Student: A tyrosine stands out in this site, on a strand near a run of mostly hydrophobic residues. The target is an RNA-binding protein from Methanomicrobiaceae, possibly just one domain of it.

Its sequence is: MYNIYRLLINSNFVFQEGHLLKLAGQIRSVVGKHLVIVNCDSAQLPRLYADVVDSHQKPVGKLVEVFGNIKNPCAAVYCKDTGNCAINEKLYTK

The 77-residue minibinder starts as: SETMLERVLRGKRIEIYEFKGYIFPIGFFSDGSILVLVMDLNGNELWFAREPQSKYDDADSIEDFLRKKYEAFIASQ

Co-folded model of the target and the binder:
């Protein structure tokens, strides 16, 4: 089981509006209406199944895969609608 | 820092396959996920995926599962 307290020490954490948000990554590509791929920090991979929000805590989707080259990992986020997602936008897990 | 192989080896169940000249360690975890790693024969870690265990369970065969992972790995190069 991953230790949640160790995640709180990591510089990838953001506290906003009484909520702790962890950086999942920056949007690398938007694939159709339902899928967003983010670049991830290989040292702090996001949790599978996590709820994903934008920098304003607006819901984006659910993290459904973490994958890729060891040096340049990615995560896939399944969304209801990718219409407001833009390349390089930062996404966070709750 | 922990390697991907070390993460695979923390699985509750582990399978290791050789396929198309690469090694595919697979870890199975209590949260219902798997971690698939691709290594070369020299032990370099090249590619990985963490995904729902259903991707493994629903595959037509272990060969079909490995072929799909191999194709994803090759496409990423």
């Amino acid at each position: 089981m991953y230790n949640i307290y160790r995640l709180l020490i990591n510089s990838n954490f953001v506290f906003q509006e009484g909520h702790l948000l962890k950086l999942a990554g920056q949007i690398r590509s938007v694939v159709g209406k339902h899928l967003v791929i983010v670049n991830c920090d290989s040292a702090q991979l996001p949790r599978l199944y996590a709820d994903v929000v934008d920098s304003h805590q607006k819901p984006v989707g659910k993290l459904v895969e973490v994958f890729g080259n060891i040096k340049n990992p990615c995560a896939a986020v399944y969304c209801k609608d990718t219409g407001n997602c833009a390349i390089n936008e930062k996404l966070y897990t709750k | 820092s922990e390697t991907m192989l070390e993460r695979v080896l923390r699985g509750k169940r582990i399978e290791i396959y050789e396929f198309k000249g690469y090694i595919f360690p697979i870890g199975f975890f209590s949260d219902g996920s798997i971690l698939v790693l691709v290594m070369d024969l020299n032990g370099n870690e090249l590619w990985f995926a963490r995904e729902p265990q259903s991707k493994y369970d629903d595959a037509d065969s272990i060969e079909d599962f490995l072929r799909k992972k191999y194709e994803a790995f090759i496409a990423s190069q």

How do they meet?

Tutor: That tyrosine is target Y49, and it hydrogen bonds to the backbone of binder G32. The binder's fourth strand lies along the target from E65 to I70, making backbone hydrogen bonds, while the binder's tail reaches target N69. Every structure and outcome here is computed, with each substitution judged by how a prediction rates the interface, and nothing is measured.

Student: Binder A49, in the fourth strand, only grazes target E65, V66 and F67. What does A49F do?

Tutor: The design ranks lower than the start, and the prediction no longer places the binder reliably. A ring may be too bulky where the two chains run so close.

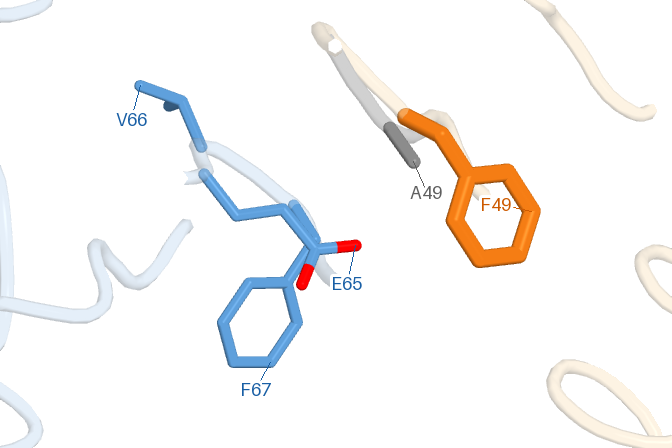
A49F beside target E65, V66 and F67, with the old side chain gray, the new one orange and target residues blue. Only one of the repeated predictions is pictured each time, with dashes for its possible hydrogen bonds; the discussion ignores those that don't recur across predictions.

Student: Binder W47, on the same strand, rests against target G68. How about W47Q?

Tutor: It ranks far lower, with no dependable binding arrangement. Glycine has no side chain, so a broad ring can lie close over its backbone, and glutamine probably makes a poor replacement for that cover.

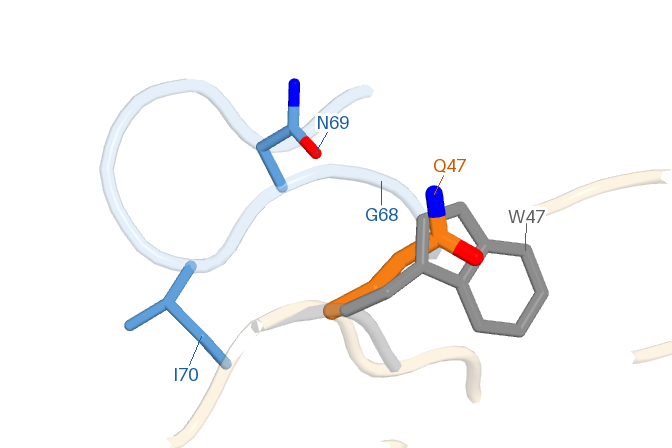
W47Q laid onto the earlier design's pose, with target G68, N69 and I70.

Student: And S33F? Binder S33, in the third strand, brushes target L48 and Y49.

Tutor: This one also ranks far lower, and the binder's position becomes uncertain. Hydrophobic neighbours do not guarantee room, and phenylalanine may crowd a spot that fits serine.

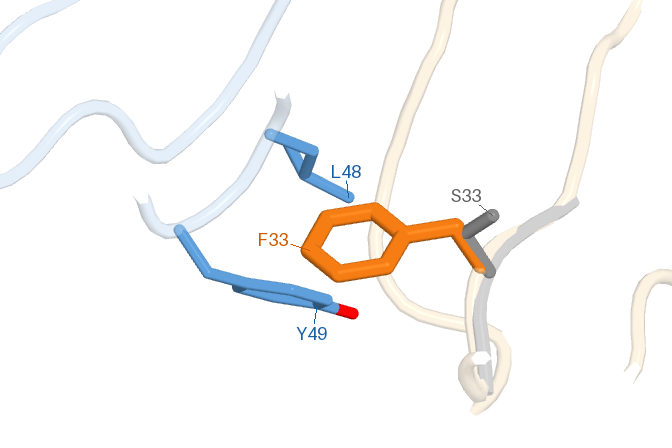
S33F laid onto the earlier design's pose, near target L48 and Y49.

Student: Binder E45 sits in a loop against target I70. What comes of E45D?

Tutor: The ranking is about the same, so E45 stays. Aspartate still meets I70, which suggests that the contact does not need glutamate's extra length.

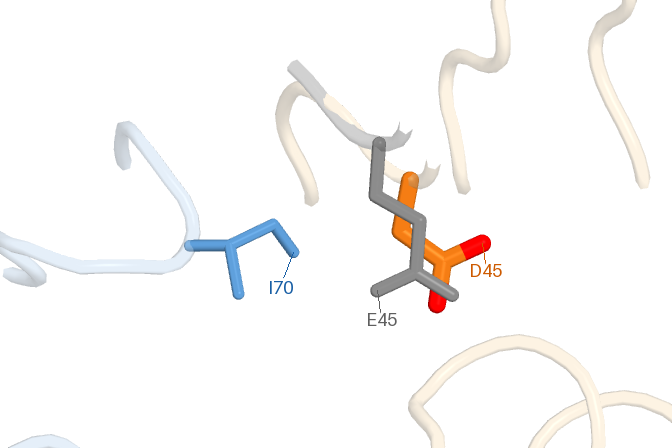
E45D next to target I70.

Student: Next door, binder L46 shares a backbone hydrogen bond with target I70. What about L46K?

Tutor: It ranks roughly level and is not kept. Lysine only skims target G68, N69 and I70, and the hydrogen bond drops out. The contacts do not explain why that costs so little.

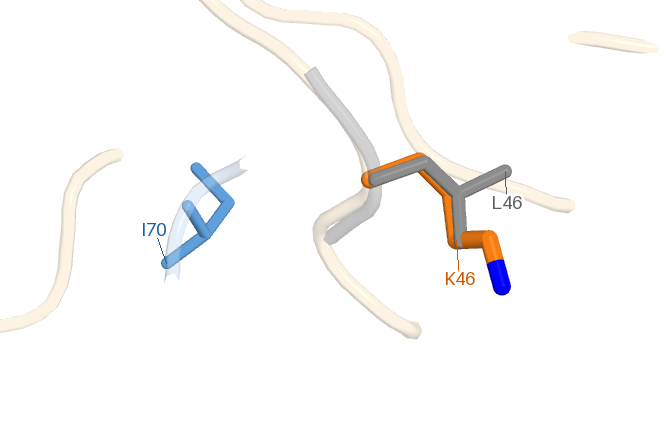
L46K next to target I70.

Student: Binder F48 nestles among target L45, V66, F67, G68, I70 and P73, and its backbone bonds to that of G68. How does F48N fare?

Tutor: Far lower is where it ranks, and no trustworthy complex emerges. Those target residues form a largely nonpolar patch, which a small polar amide presumably cannot fill as the ring does.

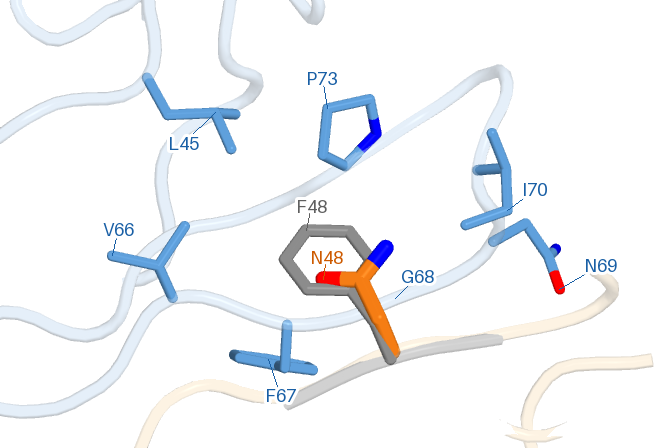
F48N laid onto the earlier design's pose, among target L45, V66, F67, G68, N69, I70 and P73.

Student: At the far end of the strand, binder P52 leans on target Y49. What happens with P52D?

Tutor: The design ranks higher and becomes the running best. Aspartate keeps the contact with Y49 and adds a hydrogen bond to it. A carboxylate is a good partner for a tyrosine, offering an acceptor that proline's side chain lacks, which probably explains the gain.

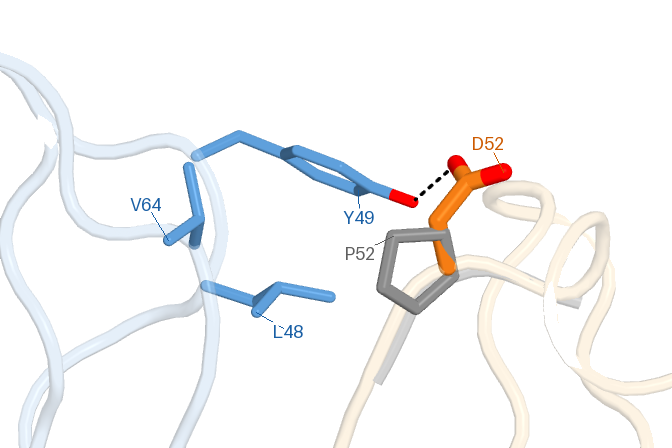
P52D with target L48, Y49 and V64.

Student: With D52 in place, what about R7Y? Binder R7, in the first helix, has only a glancing contact with target L45.

Tutor: It ranks far lower than the running best, and the docking is no longer clear. So faint a contact hardly explains that, though a stiff ring might fit badly where arginine can bend.

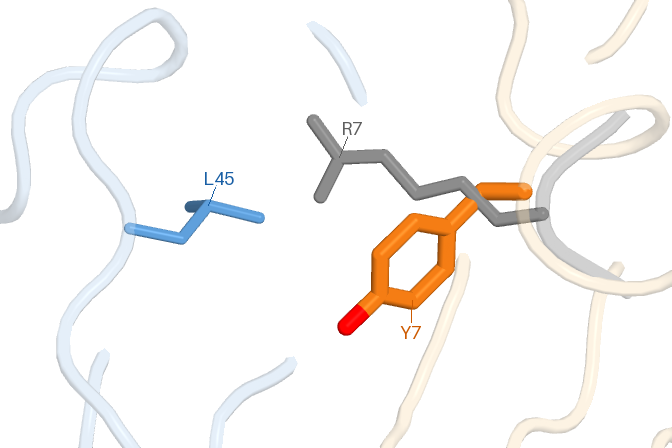
R7Y laid onto the earlier design's pose, near target L45.

Student: Back at binder A49, lightly touching target E65, V66 and F67, what does A49E give?

Tutor: A design that ranks far lower, again without a settled position. Glutamate could be repelled by E65, but uncharged phenylalanine also loses ground here, so limited space is the simpler shared inference.

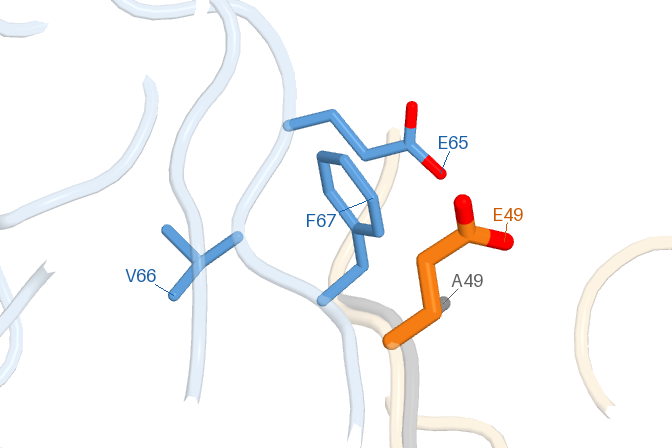
A49E laid onto the earlier design's pose, beside target E65, V66 and F67.

Student: Binder R50 pairs its backbone with that of target V66. How does R50I compare?

Tutor: It ranks higher, so the running best now carries I50 and D52. The backbone bond remains, and isoleucine now sits against target L48 and V66. A branched hydrophobic side chain likely suits those neighbours better than a charged one, and isoleucine also tends to favor strands.

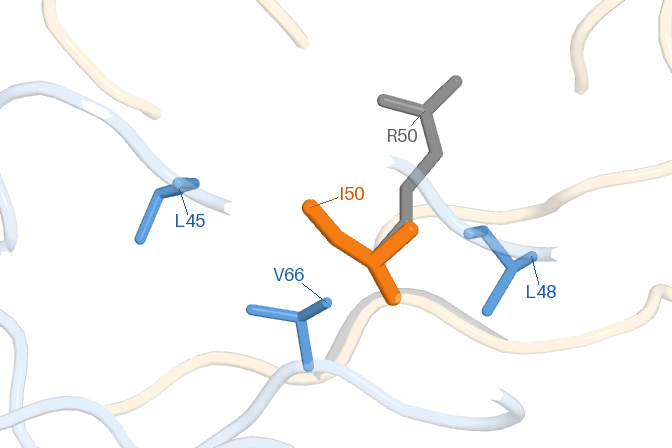
R50I with target L45, L48 and V66.

Student: Binder D31, in a loop, is just within reach of target Y49. What is the effect of D31R?

Tutor: The design ranks lower. Arginine finds no lasting partner on the target, the bond from binder G32 to Y49 disappears, and binder I50 loses touch with target L48. The substitution seems to unsettle this end of the interface beyond its own position.

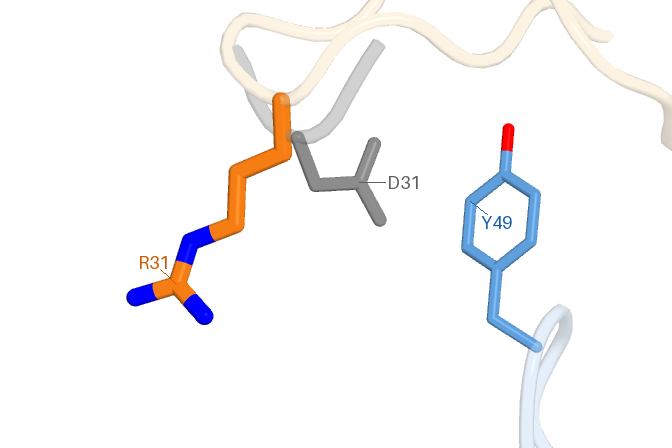
D31R near target Y49.

Student: Binder S76, in the third helix, hydrogen bonds to target N69 through both backbone and side chain. And S76H?

Tutor: Its rank hardly moves, and S76 is retained. Histidine gives up those bonds and lies against target F67 and G68 instead. The new packing may roughly offset the lost polar contacts.

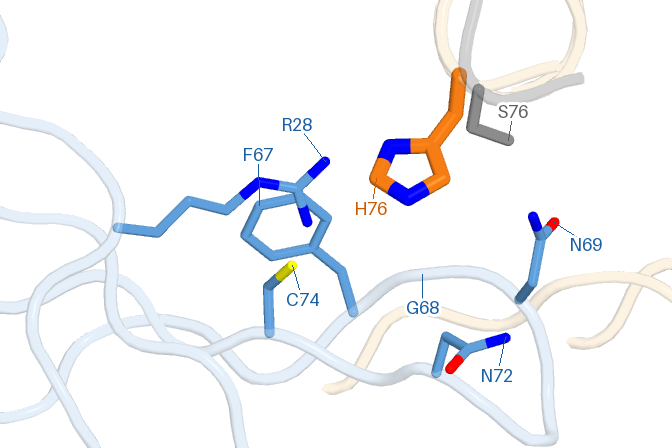
S76H with target R28, F67, G68, N69, N72 and C74.

Student: Returning to binder L46 and its backbone bond with target I70, what about L46N?

Tutor: It ranks about even with the running best, which stays as it is. Like lysine, asparagine loses the bond and only brushes target G68, N69 and I70. With such different residues tolerated, this side chain appears to matter little.

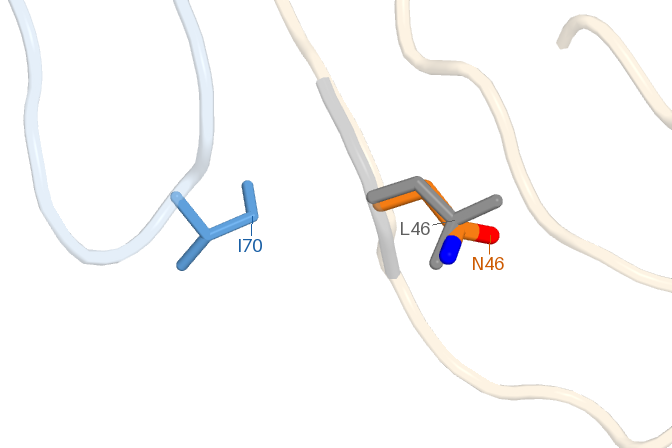
L46N next to target I70.

Student: Binder L37, in the third strand, makes marginal contact with target I70. What does L37W do?

Tutor: It ranks far lower, although tryptophan touches I70 just as faintly. The contacts leave the drop unexplained, but the large ring may disturb the binder's own packing.

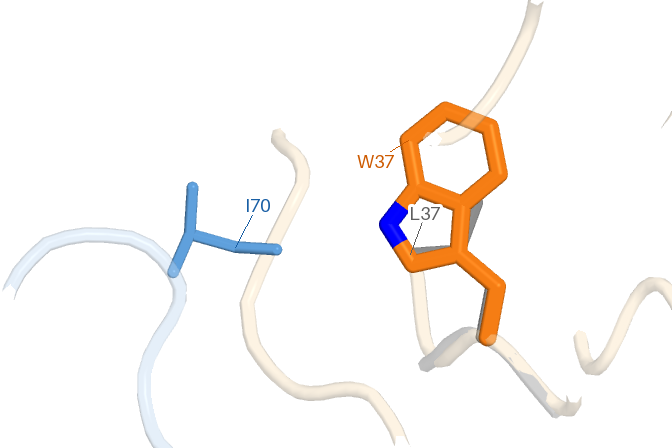
L37W near target I70.

Student: How about F48Q, replacing the binder ring that lies in the patch around target L45, V66, I70 and P73?

Tutor: That ranks far lower too, leaving the binder without a credible placement. Glutamine is longer than asparagine, yet both amides fare badly, which points to a need for nonpolar bulk.

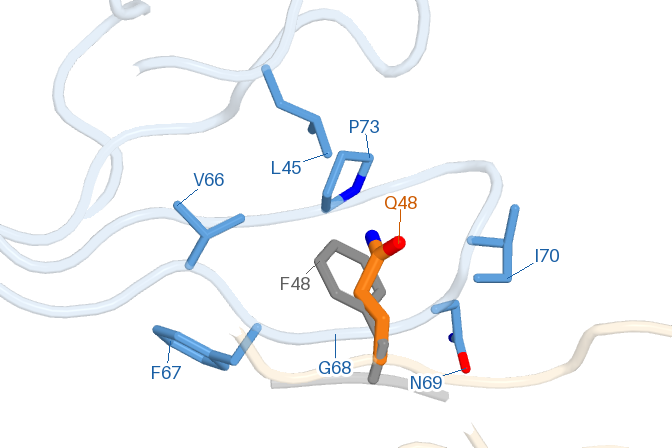
F48Q laid onto the earlier design's pose, among target L45, V66, F67, G68, N69, I70 and P73.

Student: Binder W47 still covers target G68. What does W47Q do now that I50 and D52 are present?

Tutor: The design ranks lower, though the drop is smaller than before. This time the binder keeps a defined position, with glutamine against G68. The improved contacts further along the strand may cushion the loss, but tryptophan is preferred in both settings.

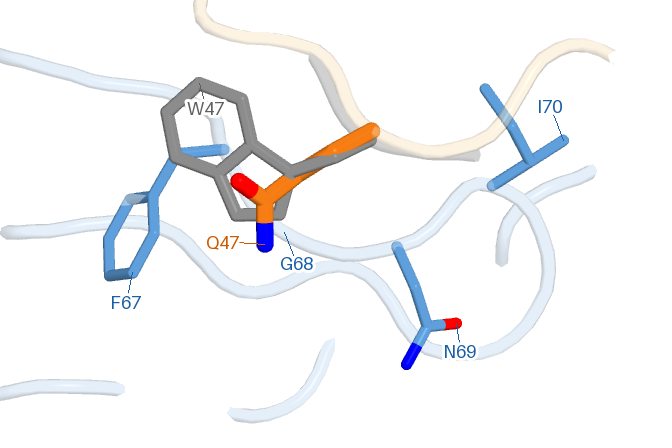
W47Q with target F67, G68, N69 and I70.

Student: Binder E51 lies against target E65, with their negative charges close together. What happens with E51I?

Tutor: It ranks far higher and becomes the running best. Isoleucine keeps contact with E65 without bringing a like charge. Relief of that repulsion is the likely reason, perhaps helped by isoleucine's preference for strands.

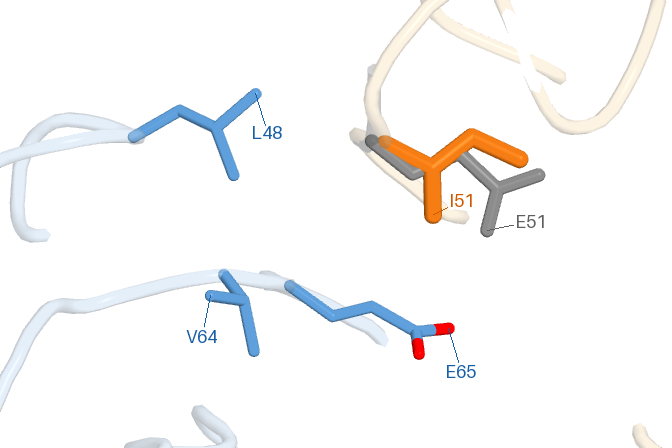
E51I with target L48, V64 and E65.

Student: Which design is best overall?

Tutor: The one combining R50I, E51I and P52D. It ranks far higher than the start, and its interface is predicted with confidence, including a closer fit of binder S33 against target Y49.

Its sequence is: SETMLERVLRGKRIEIYEFKGYIFPIGFFSDGSILVLVMDLNGNELWFAIIDQSKYDDADSIEDFLRKKYEAFIASQ

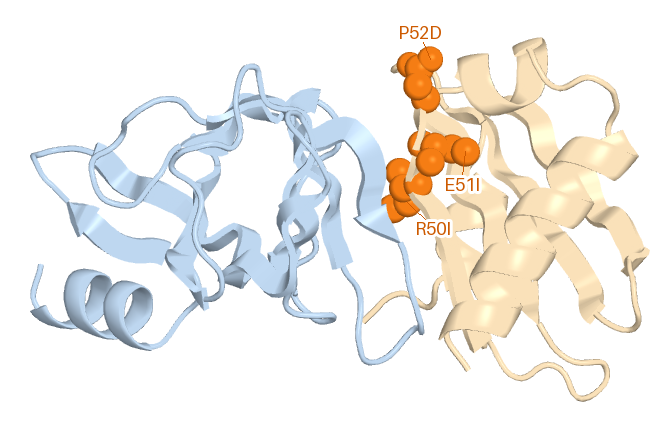
The whole final complex, with the target pale blue, the binder pale orange and the side chains that differ from the start as orange spheres.

Student: So what does this target want from a binder?

Tutor: The predictions favor a strand that pairs with the target's backbone at V66 and G68. On the binder, that strand does best with phenylalanine at 48 filling the nonpolar patch, tryptophan at 47 over target G68, and a branched hydrophobic residue at 50 against target L48 and V66. It also benefits from an uncharged residue such as isoleucine at 51, beside target E65, and a hydrogen bond acceptor such as aspartate at 52 for target Y49. Binder positions 45, 46 and 76 tolerate the alternatives tried.

The predictions disfavor polar amides at binder 47 and 48, a negative charge facing target E65, and arginine in place of binder D31. They also favor keeping binder A49 and S33 small and avoiding aromatic rings at binder 7 and 37, since a light contact need not mean there is room to grow.